Designing a nanobody against Sphingomonas CheY

The surface we will be looking at belongs to the chemotaxis protein CheY from Sphingomonas. The nanobody covered parts of two helices and the loops that follow them, a patch of mostly nonpolar side chains bordered by acidic and basic ones. All structures and binding outcomes here were computed, and none was measured.

The target sequence: MAKRVLVVEDNELNLKLFCDLLRAHGMTAEPVRDGREAVARARAFGPDLIVMDIQMPHVTGYELILELMVDEQLRDIPVMAVTAYAGRDDEERIRAAGARSYVSKPISLARFMDAVNALL

The starting nanobody: QVQLQESGGGLVQAGGSLRLSCAASGNIGIILFMGWYRQAPGKERELVAGISYIGVTKYADSVKGRFTISRDNAKNTVYLQMNSLKPEDTAVYYCAVISRLRDPSGRPPRYWGQGTQVTVSS

Structure prediction before any mutation:
Amino acid sequence: MAKRVLVVEDNELNLKLFCDLLRAHGMTAEPVRDGREAVARARAFGPDLIVMDIQMPHVTGYELILELMVDEQLRDIPVMAVTAYAGRDDEERIRAAGARSYVSKPISLARFMDAVNALL
Amino acid sequence: QVQLQESGGGLVQAGGSLRLSCAASGNIGIILFMGWYRQAPGKERELVAGISYIGVTKYADSVKGRFTISRDNAKNTVYLQMNSLKPEDTAVYYCAVISRLRDPSGRPPRYWGQGTQVTVSS
């Protein structure tokens, strides 16, 4: 069965890029532009993986990871973070926030897909 | 492997305060998420407050502004400061380790304390 990926990203160009890439690799991608909708959309969609931009207006990816983790339906879904931050301290902070892995911006398409496939 | 030791419950008059604490021990590693749940008689266990390793918090709507969750990562201890207590806050309060950094893929196991009674008299 095709893997199902929820993509939470407020930048419309990045959102389209990530979804198109996932679909080109045989996955079902569900776009979420407004992070405030992410938990409800995850419940409805039933993803195998959540790709999440950490830096978003209105709600951070860190807040959303906590919301997912306390949700009995959603807590077993891995989160891959997408972030503008690339330092060693940032990686440790992202993992300590509960992300299973991360990809830094600017996005390497190969690294993006490698990270996705490692979680699926 | 993870043991949770709760303290701070008791009887208090409405409007009063209590501070709960819970220390996690055993083969712990980094605890990503800790929290407090409660269960009143005849009700389901519900999340009261959660906190991430990096200090992000979440509260039930019924306790926002009155309860404050905090943690000491060096001691693997989570606290719940409960102010302006109401009779509706009467419940058994359970400490939880919601997930750890080294949990395997899939459903992370959740660990519970034995619970501490909080009773708020009118």
């Amino acid at each position: 069965m095709a893997k199902r990926v929820l993509v939470v990203e407020d930048n419309e160009l990045n959102l389209k890029l990530f979804c198109d890439l996932l679909r080109a690799h045989g996955m079902t991608a569900e776009p979420v532009r407004d992070g405030r909708e992410a938990v409800a959309r995850a419940r409805a969609f039933g993803p195998d993986l959540i790709v999440m931009d950490i830096q978003m207006p209105h709600v951070t990816g860190y807040e959303l990871i906590l919301e997912l983790m306390v949700d009995e339906q959603l807590r077993d879904i891995p989160v891959m973070a997408v972030t503008a931050y690339a330092g060693r301290d940032d990686e440790e902070r992202i993992r300590a926030a509960g992300a299973r892995s991360y990809v830094s911006k600017p996005i390497s398409l190969a690294r993006f897909m490698d990270a996705v496939n490692a979680l699926l | 492997q993870v043991q949770l030791q709760e303290s701070g419950g008791g009887l208090v008059q409405a409007g009063g305060s209590l501070r709960l604490s819970c220390a996690a021990s055993g083969n712990i590693g980094i605890i990503l998420f800790m929290g407090w749940y409660r269960q009143a008689p005849g009700k389901e266990r519900e999340l009261v407050a959660g906190i991430s390793y990096i200090g992000v918090t979440k509260y039930a709507d019924s306790v926002k502004g009155r309860f404050t969750i905090s943690r000491d990562n060096a001691k693997n201890t989570v606290y719940l400061q409960m102010n302006s207590l109401k009779p509706e806050d009467t419940a058994v309060y359970y400490c939880a380790v919601i997930s750890r950094l080294r949990d395997p893929s899939g459903r992370p196991p959740r660990y519970w304390g034995q619970g501490t009674q909080v009773t708020v008299s009118s």

Residues are numbered sequentially along each chain, not by an antibody scheme. Each step changed the nanobody and was compared with the parent sequence, meaning the best design up to that point.

Step 1. I98L, in CDR3, made predicted binding far weaker. The isoleucine had rested against target M69 and formed a backbone hydrogen bond to target R75. With leucine, the model could not place the nanobody reliably, so we have no new contacts to inspect. The two side chains are equal in size, which suggests that the position of the branch mattered.

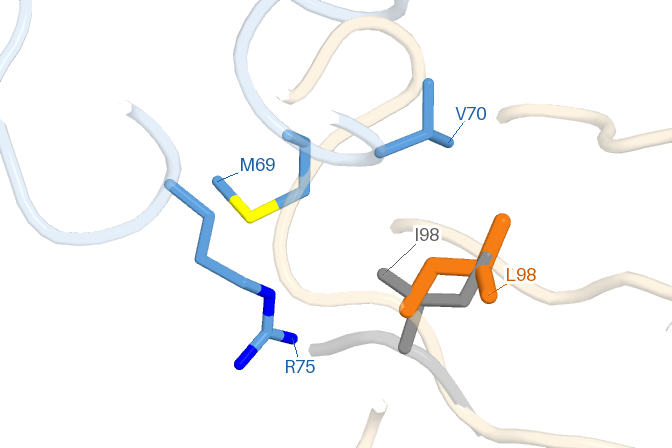
I98L, laid onto the earlier pose, with the old side chain in gray, the new one in orange, and target M69, V70 and R75 in blue. The close-ups each come from a single predicted structure, whose polar contacts are dashed; a bond that most other predictions lack is treated as absent in the text.

Step 2. With F33L, in CDR1, the nanobody was far less likely to bind, by the model. The phenylalanine had touched target I65, L66, M69 and G98, in the nonpolar middle of the patch, and the variant had no dependable pose. Leucine is hydrophobic too, but it probably could not fill the space of a broad, flat ring.

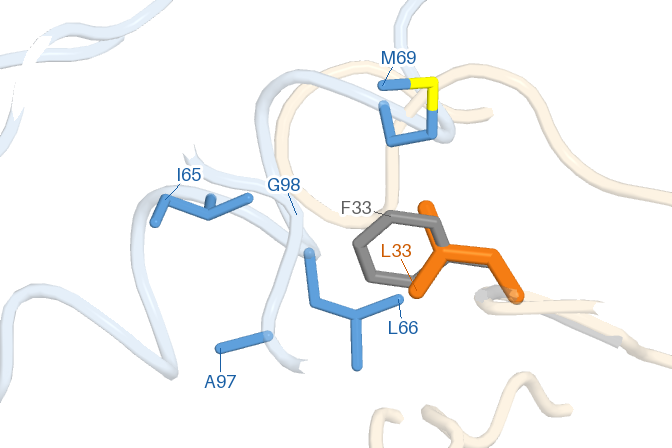
F33L, laid onto the earlier pose, with target I65, L66, M69, A97 and G98.

Step 3. F33H was predicted to bind far worse, and again no convincing arrangement emerged. Histidine kept a ring, though a smaller and more polar one. Burying its nitrogens against target L66 and M69, whose side chains are poor hydrogen-bond partners, would likely be costly.

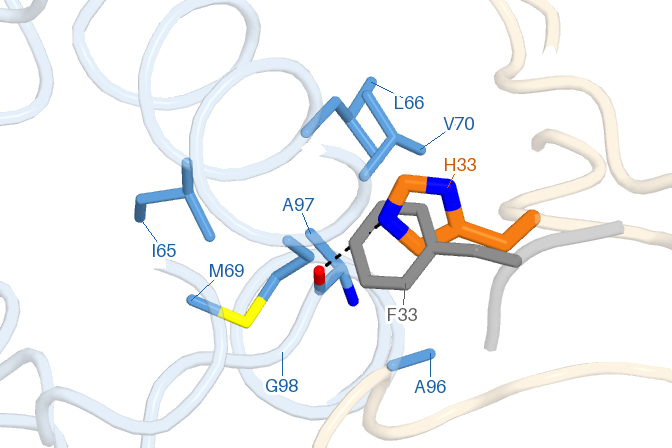
F33H with target I65, L66, M69, V70 and A96 through G98.

Step 4. G106Y, in CDR3, was predicted to destabilize the complex severely. The glycine had only grazed target D76, and the variant's pose was uncertain, so the contacts do not explain the loss. The loop may have needed glycine's flexibility or small size.

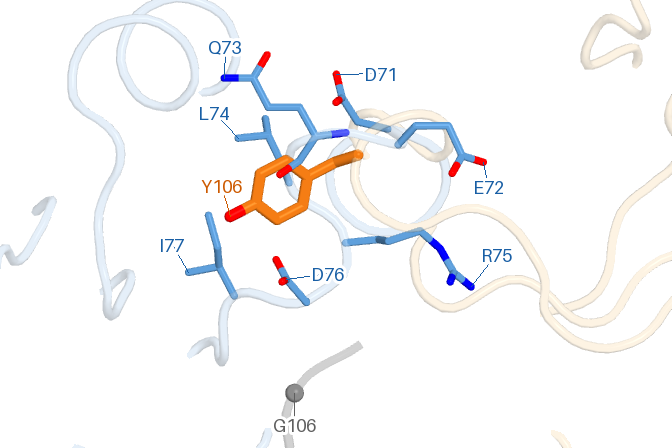
G106Y, laid onto the earlier pose, with target D71 through I77.

Step 5. For G106L, predicted binding was much weaker, with no trustworthy pose. An aromatic and an aliphatic replacement had now fared alike, pointing to bulk or backbone shape as the likely difficulty near target D76.

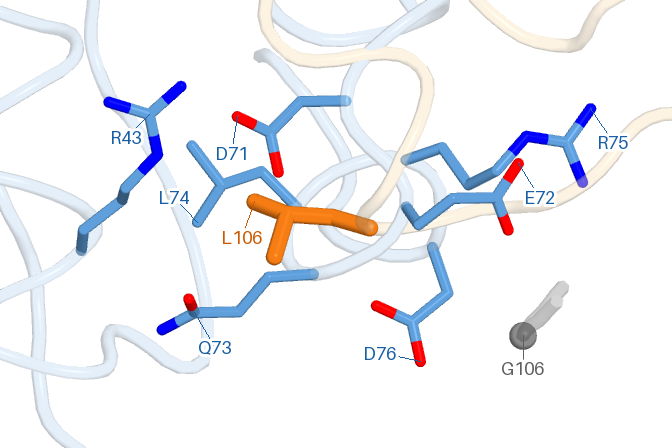
G106L, laid onto the earlier pose, with target R43 and D71 through D76.

Step 6. Y53D, in CDR2, was predicted to bind better and became the parent sequence. Aspartate lay against target A96, as tyrosine had. Elsewhere, binder F33 traded target G98 for V70, and binder I98 lost its backbone hydrogen bond to target R75. A negative charge may suit the helix carrying target R93 and R95, but the aspartate formed no salt bridge, so the cause remained unclear.

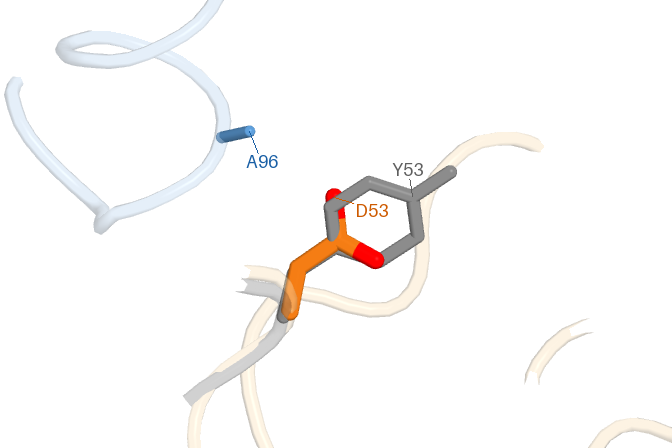
Y53D beside target A96.

Step 7. P108R, in CDR3, was predicted to stabilize the complex and was carried forward. In the parent sequence, proline had touched target R100 and made a backbone hydrogen bond to target R75. Arginine kept that bond and reached target G98, packing against it and hydrogen bonding to its backbone. Binder R100 also gained a hydrogen bond to the backbone of target R95. These gains apparently outweighed the new positive charge near target R100 and the loss of binder R107's packing and salt bridge with target D76.

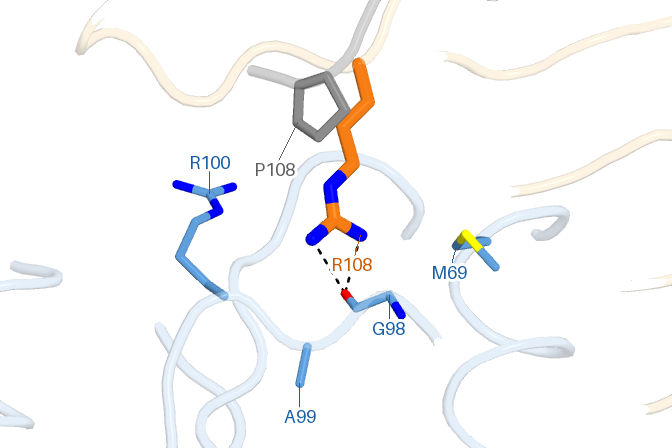
P108R with target M69, G98, A99 and R100.

Step 8. I54L, in CDR2, left the nanobody less likely to bind, by the model. Isoleucine had nestled among target Y62, R93, A96 and A97. Leucine kept the others but let go of A96, as did binder L32. The differently branched side chain seems to have fitted this helix less closely.

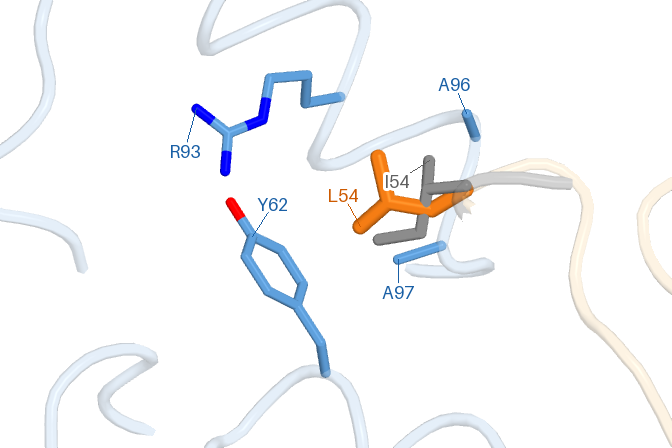
I54L with target Y62, R93, A96 and A97.

Step 9. L32P, in CDR1, weakened predicted binding. Proline retained target M69 and G98 but lost A96, which also slipped away from binder I54, although binder I30 picked it up. Binder R100 lost its hydrogen bond to target R95 and sat near that residue's like charge. A short, rigid proline probably covered less surface and disturbed its neighbors.

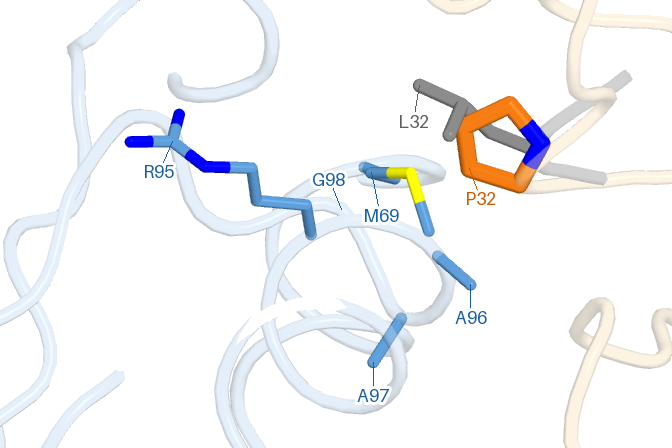
L32P with target M69 and R95 through G98.

Step 10. R110D, in CDR3, was predicted to bind worse. Arginine had formed a salt bridge with target E72 while lying against the like-charged target R75. Aspartate reversed this, pairing with R75 and sitting close to the negative E72. Each version had an attraction and a repulsion, but the long arginine reaching E72 appears to have been the better bargain.

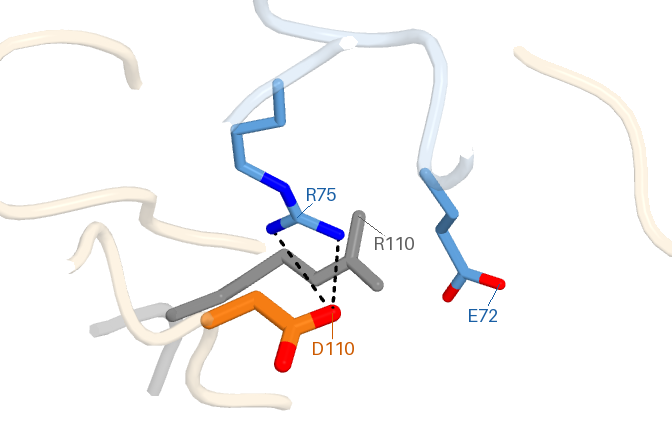
R110D with target E72 and R75.

Step 11. With R102L, in CDR3, predicted binding was stronger, and the change joined Y53D/P108R in the parent sequence. Arginine had made no lasting contact, whereas leucine leaned on target R100. The binder's own R100 exchanged its hydrogen bond to target R95 for a salt bridge with target E92, and binder R107 touched target D76 again. Leucine can pack along an arginine without repelling it, which may explain some of the gain.

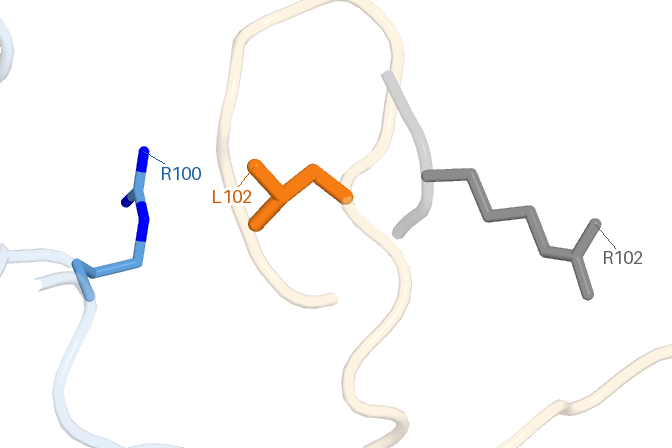
R102L beside target R100, with the old binder laid onto the new pose.

Step 12. I30M, in CDR1, left predicted binding essentially unchanged and was not kept. Both side chains merely brushed target E92, as we might expect of a position at the rim.

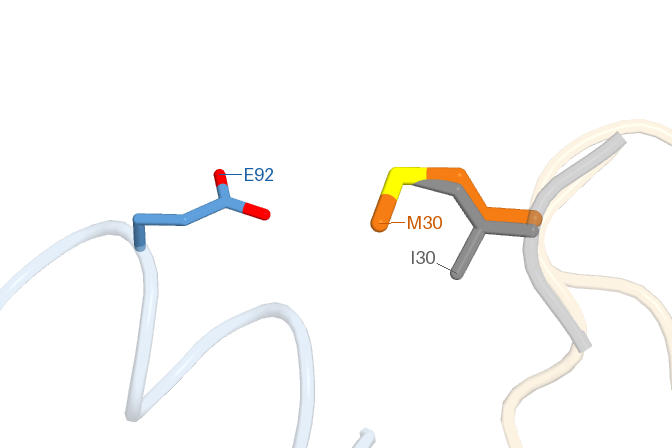
I30M beside target E92.

Step 13. F33V was predicted to destabilize the complex greatly. Valine still touched target L66 and M69 but fell short of V70. Binder I98 shifted from target M69 to V70 and regained its backbone hydrogen bond to R75. Meanwhile, binder L32 lost target G98, and binder R100 lost its salt bridge with target E92. The rearrangement apparently could not replace the missing ring.

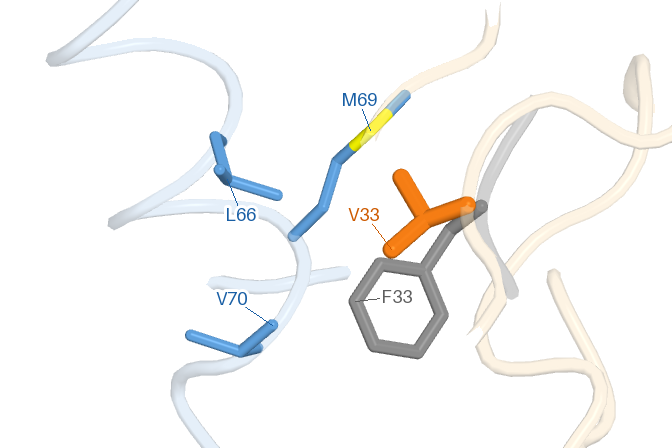
F33V with target L66, M69 and V70.

Step 14. L32I was predicted to bind about as well as the parent sequence, which stayed as it was. Isoleucine preserved the contacts with target M69, A96 and G98. Taken with the proline result, this suggests that hydrophobic reach mattered more here than exact branching.

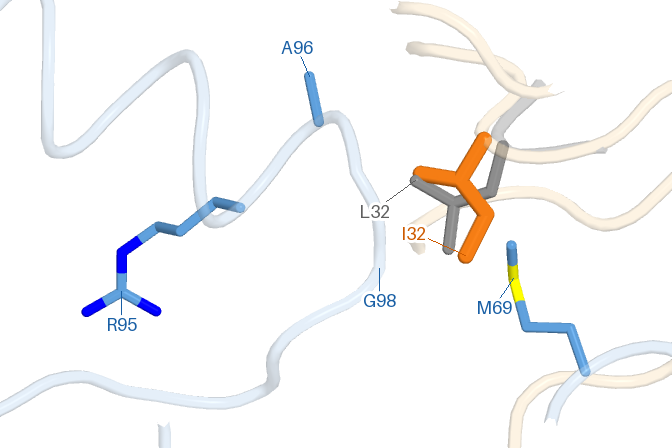
L32I with target M69, R95, A96 and G98.

Step 15. G50K, in CDR2, made binding far less likely, by the model. Glycine had sat just within reach of target L66, and the lysine variant could not be placed with confidence. A long, charged side chain probably had too little room against this nonpolar surface.

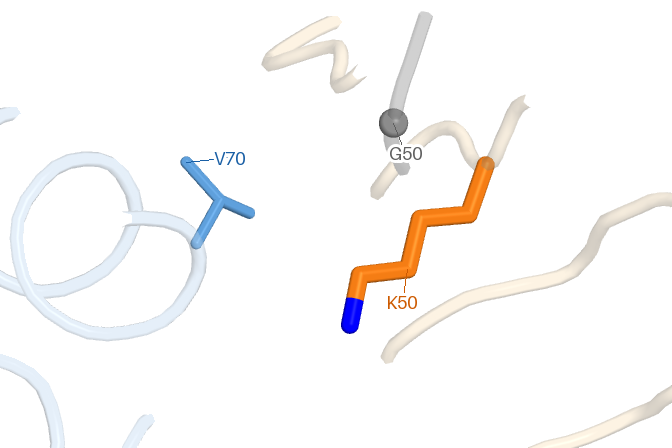
G50K beside target V70.

Step 16. F33G was predicted to bind far worse. The ring's contacts with target L66, M69 and V70 vanished, and glycine made no steady ones. Binder I98 and S99 picked up target V70 and M69, respectively, but binder R100 lost its salt bridge with target E92, and binder L102 parted from target R100. The ring may therefore have supported contacts well beyond its own.

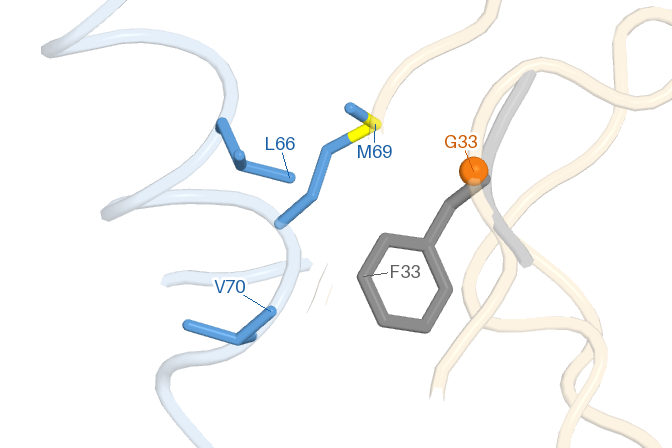
F33G with target L66, M69 and V70.

The best design overall was the one from step 11, carrying Y53D/R102L/P108R. It was predicted to bind far better than the starting nanobody, and its interface was modelled with confidence.

The final sequence: QVQLQESGGGLVQAGGSLRLSCAASGNIGIILFMGWYRQAPGKERELVAGISDIGVTKYADSVKGRFTISRDNAKNTVYLQMNSLKPEDTAVYYCAVISRLLDPSGRRPRYWGQGTQVTVSS

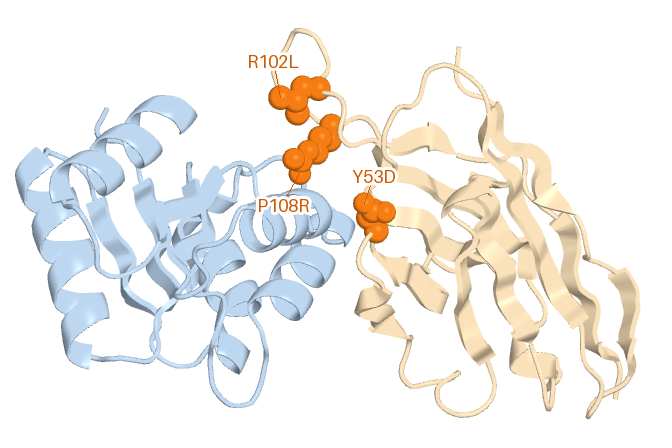
The whole final complex, with the target in pale blue, the binder in pale orange, and the Y53D/R102L/P108R side chains as orange spheres.

So what did this target want from a binder? Above all, the predictions favored a closely fitted hydrophobic center over target L66, M69 and V70. Binder F33 supplied a large nonpolar ring that no tested replacement approached, with binder I98 on M69 and binder L47, V56 and K58 along the same helix. Toward target A96, the model preferred isoleucine to leucine at binder position 54 and aspartate to tyrosine at 53, while position 32 accepted either leucine or isoleucine.

Around that center, the favored design used CDR3 arginines with specific partners. Binder R100, R107 and R110 paired with target E92, D76 and E72, respectively, and binder R108 reached the backbone of target G98. At binder position 102, where arginine had no partner, leucine was preferred.

Finally, the predictions argued against making the binder's F33 smaller or more polar, swapping I54 or I98 for leucine, placing proline at 32, reversing the charge at 110, or putting large side chains in place of G50 and G106.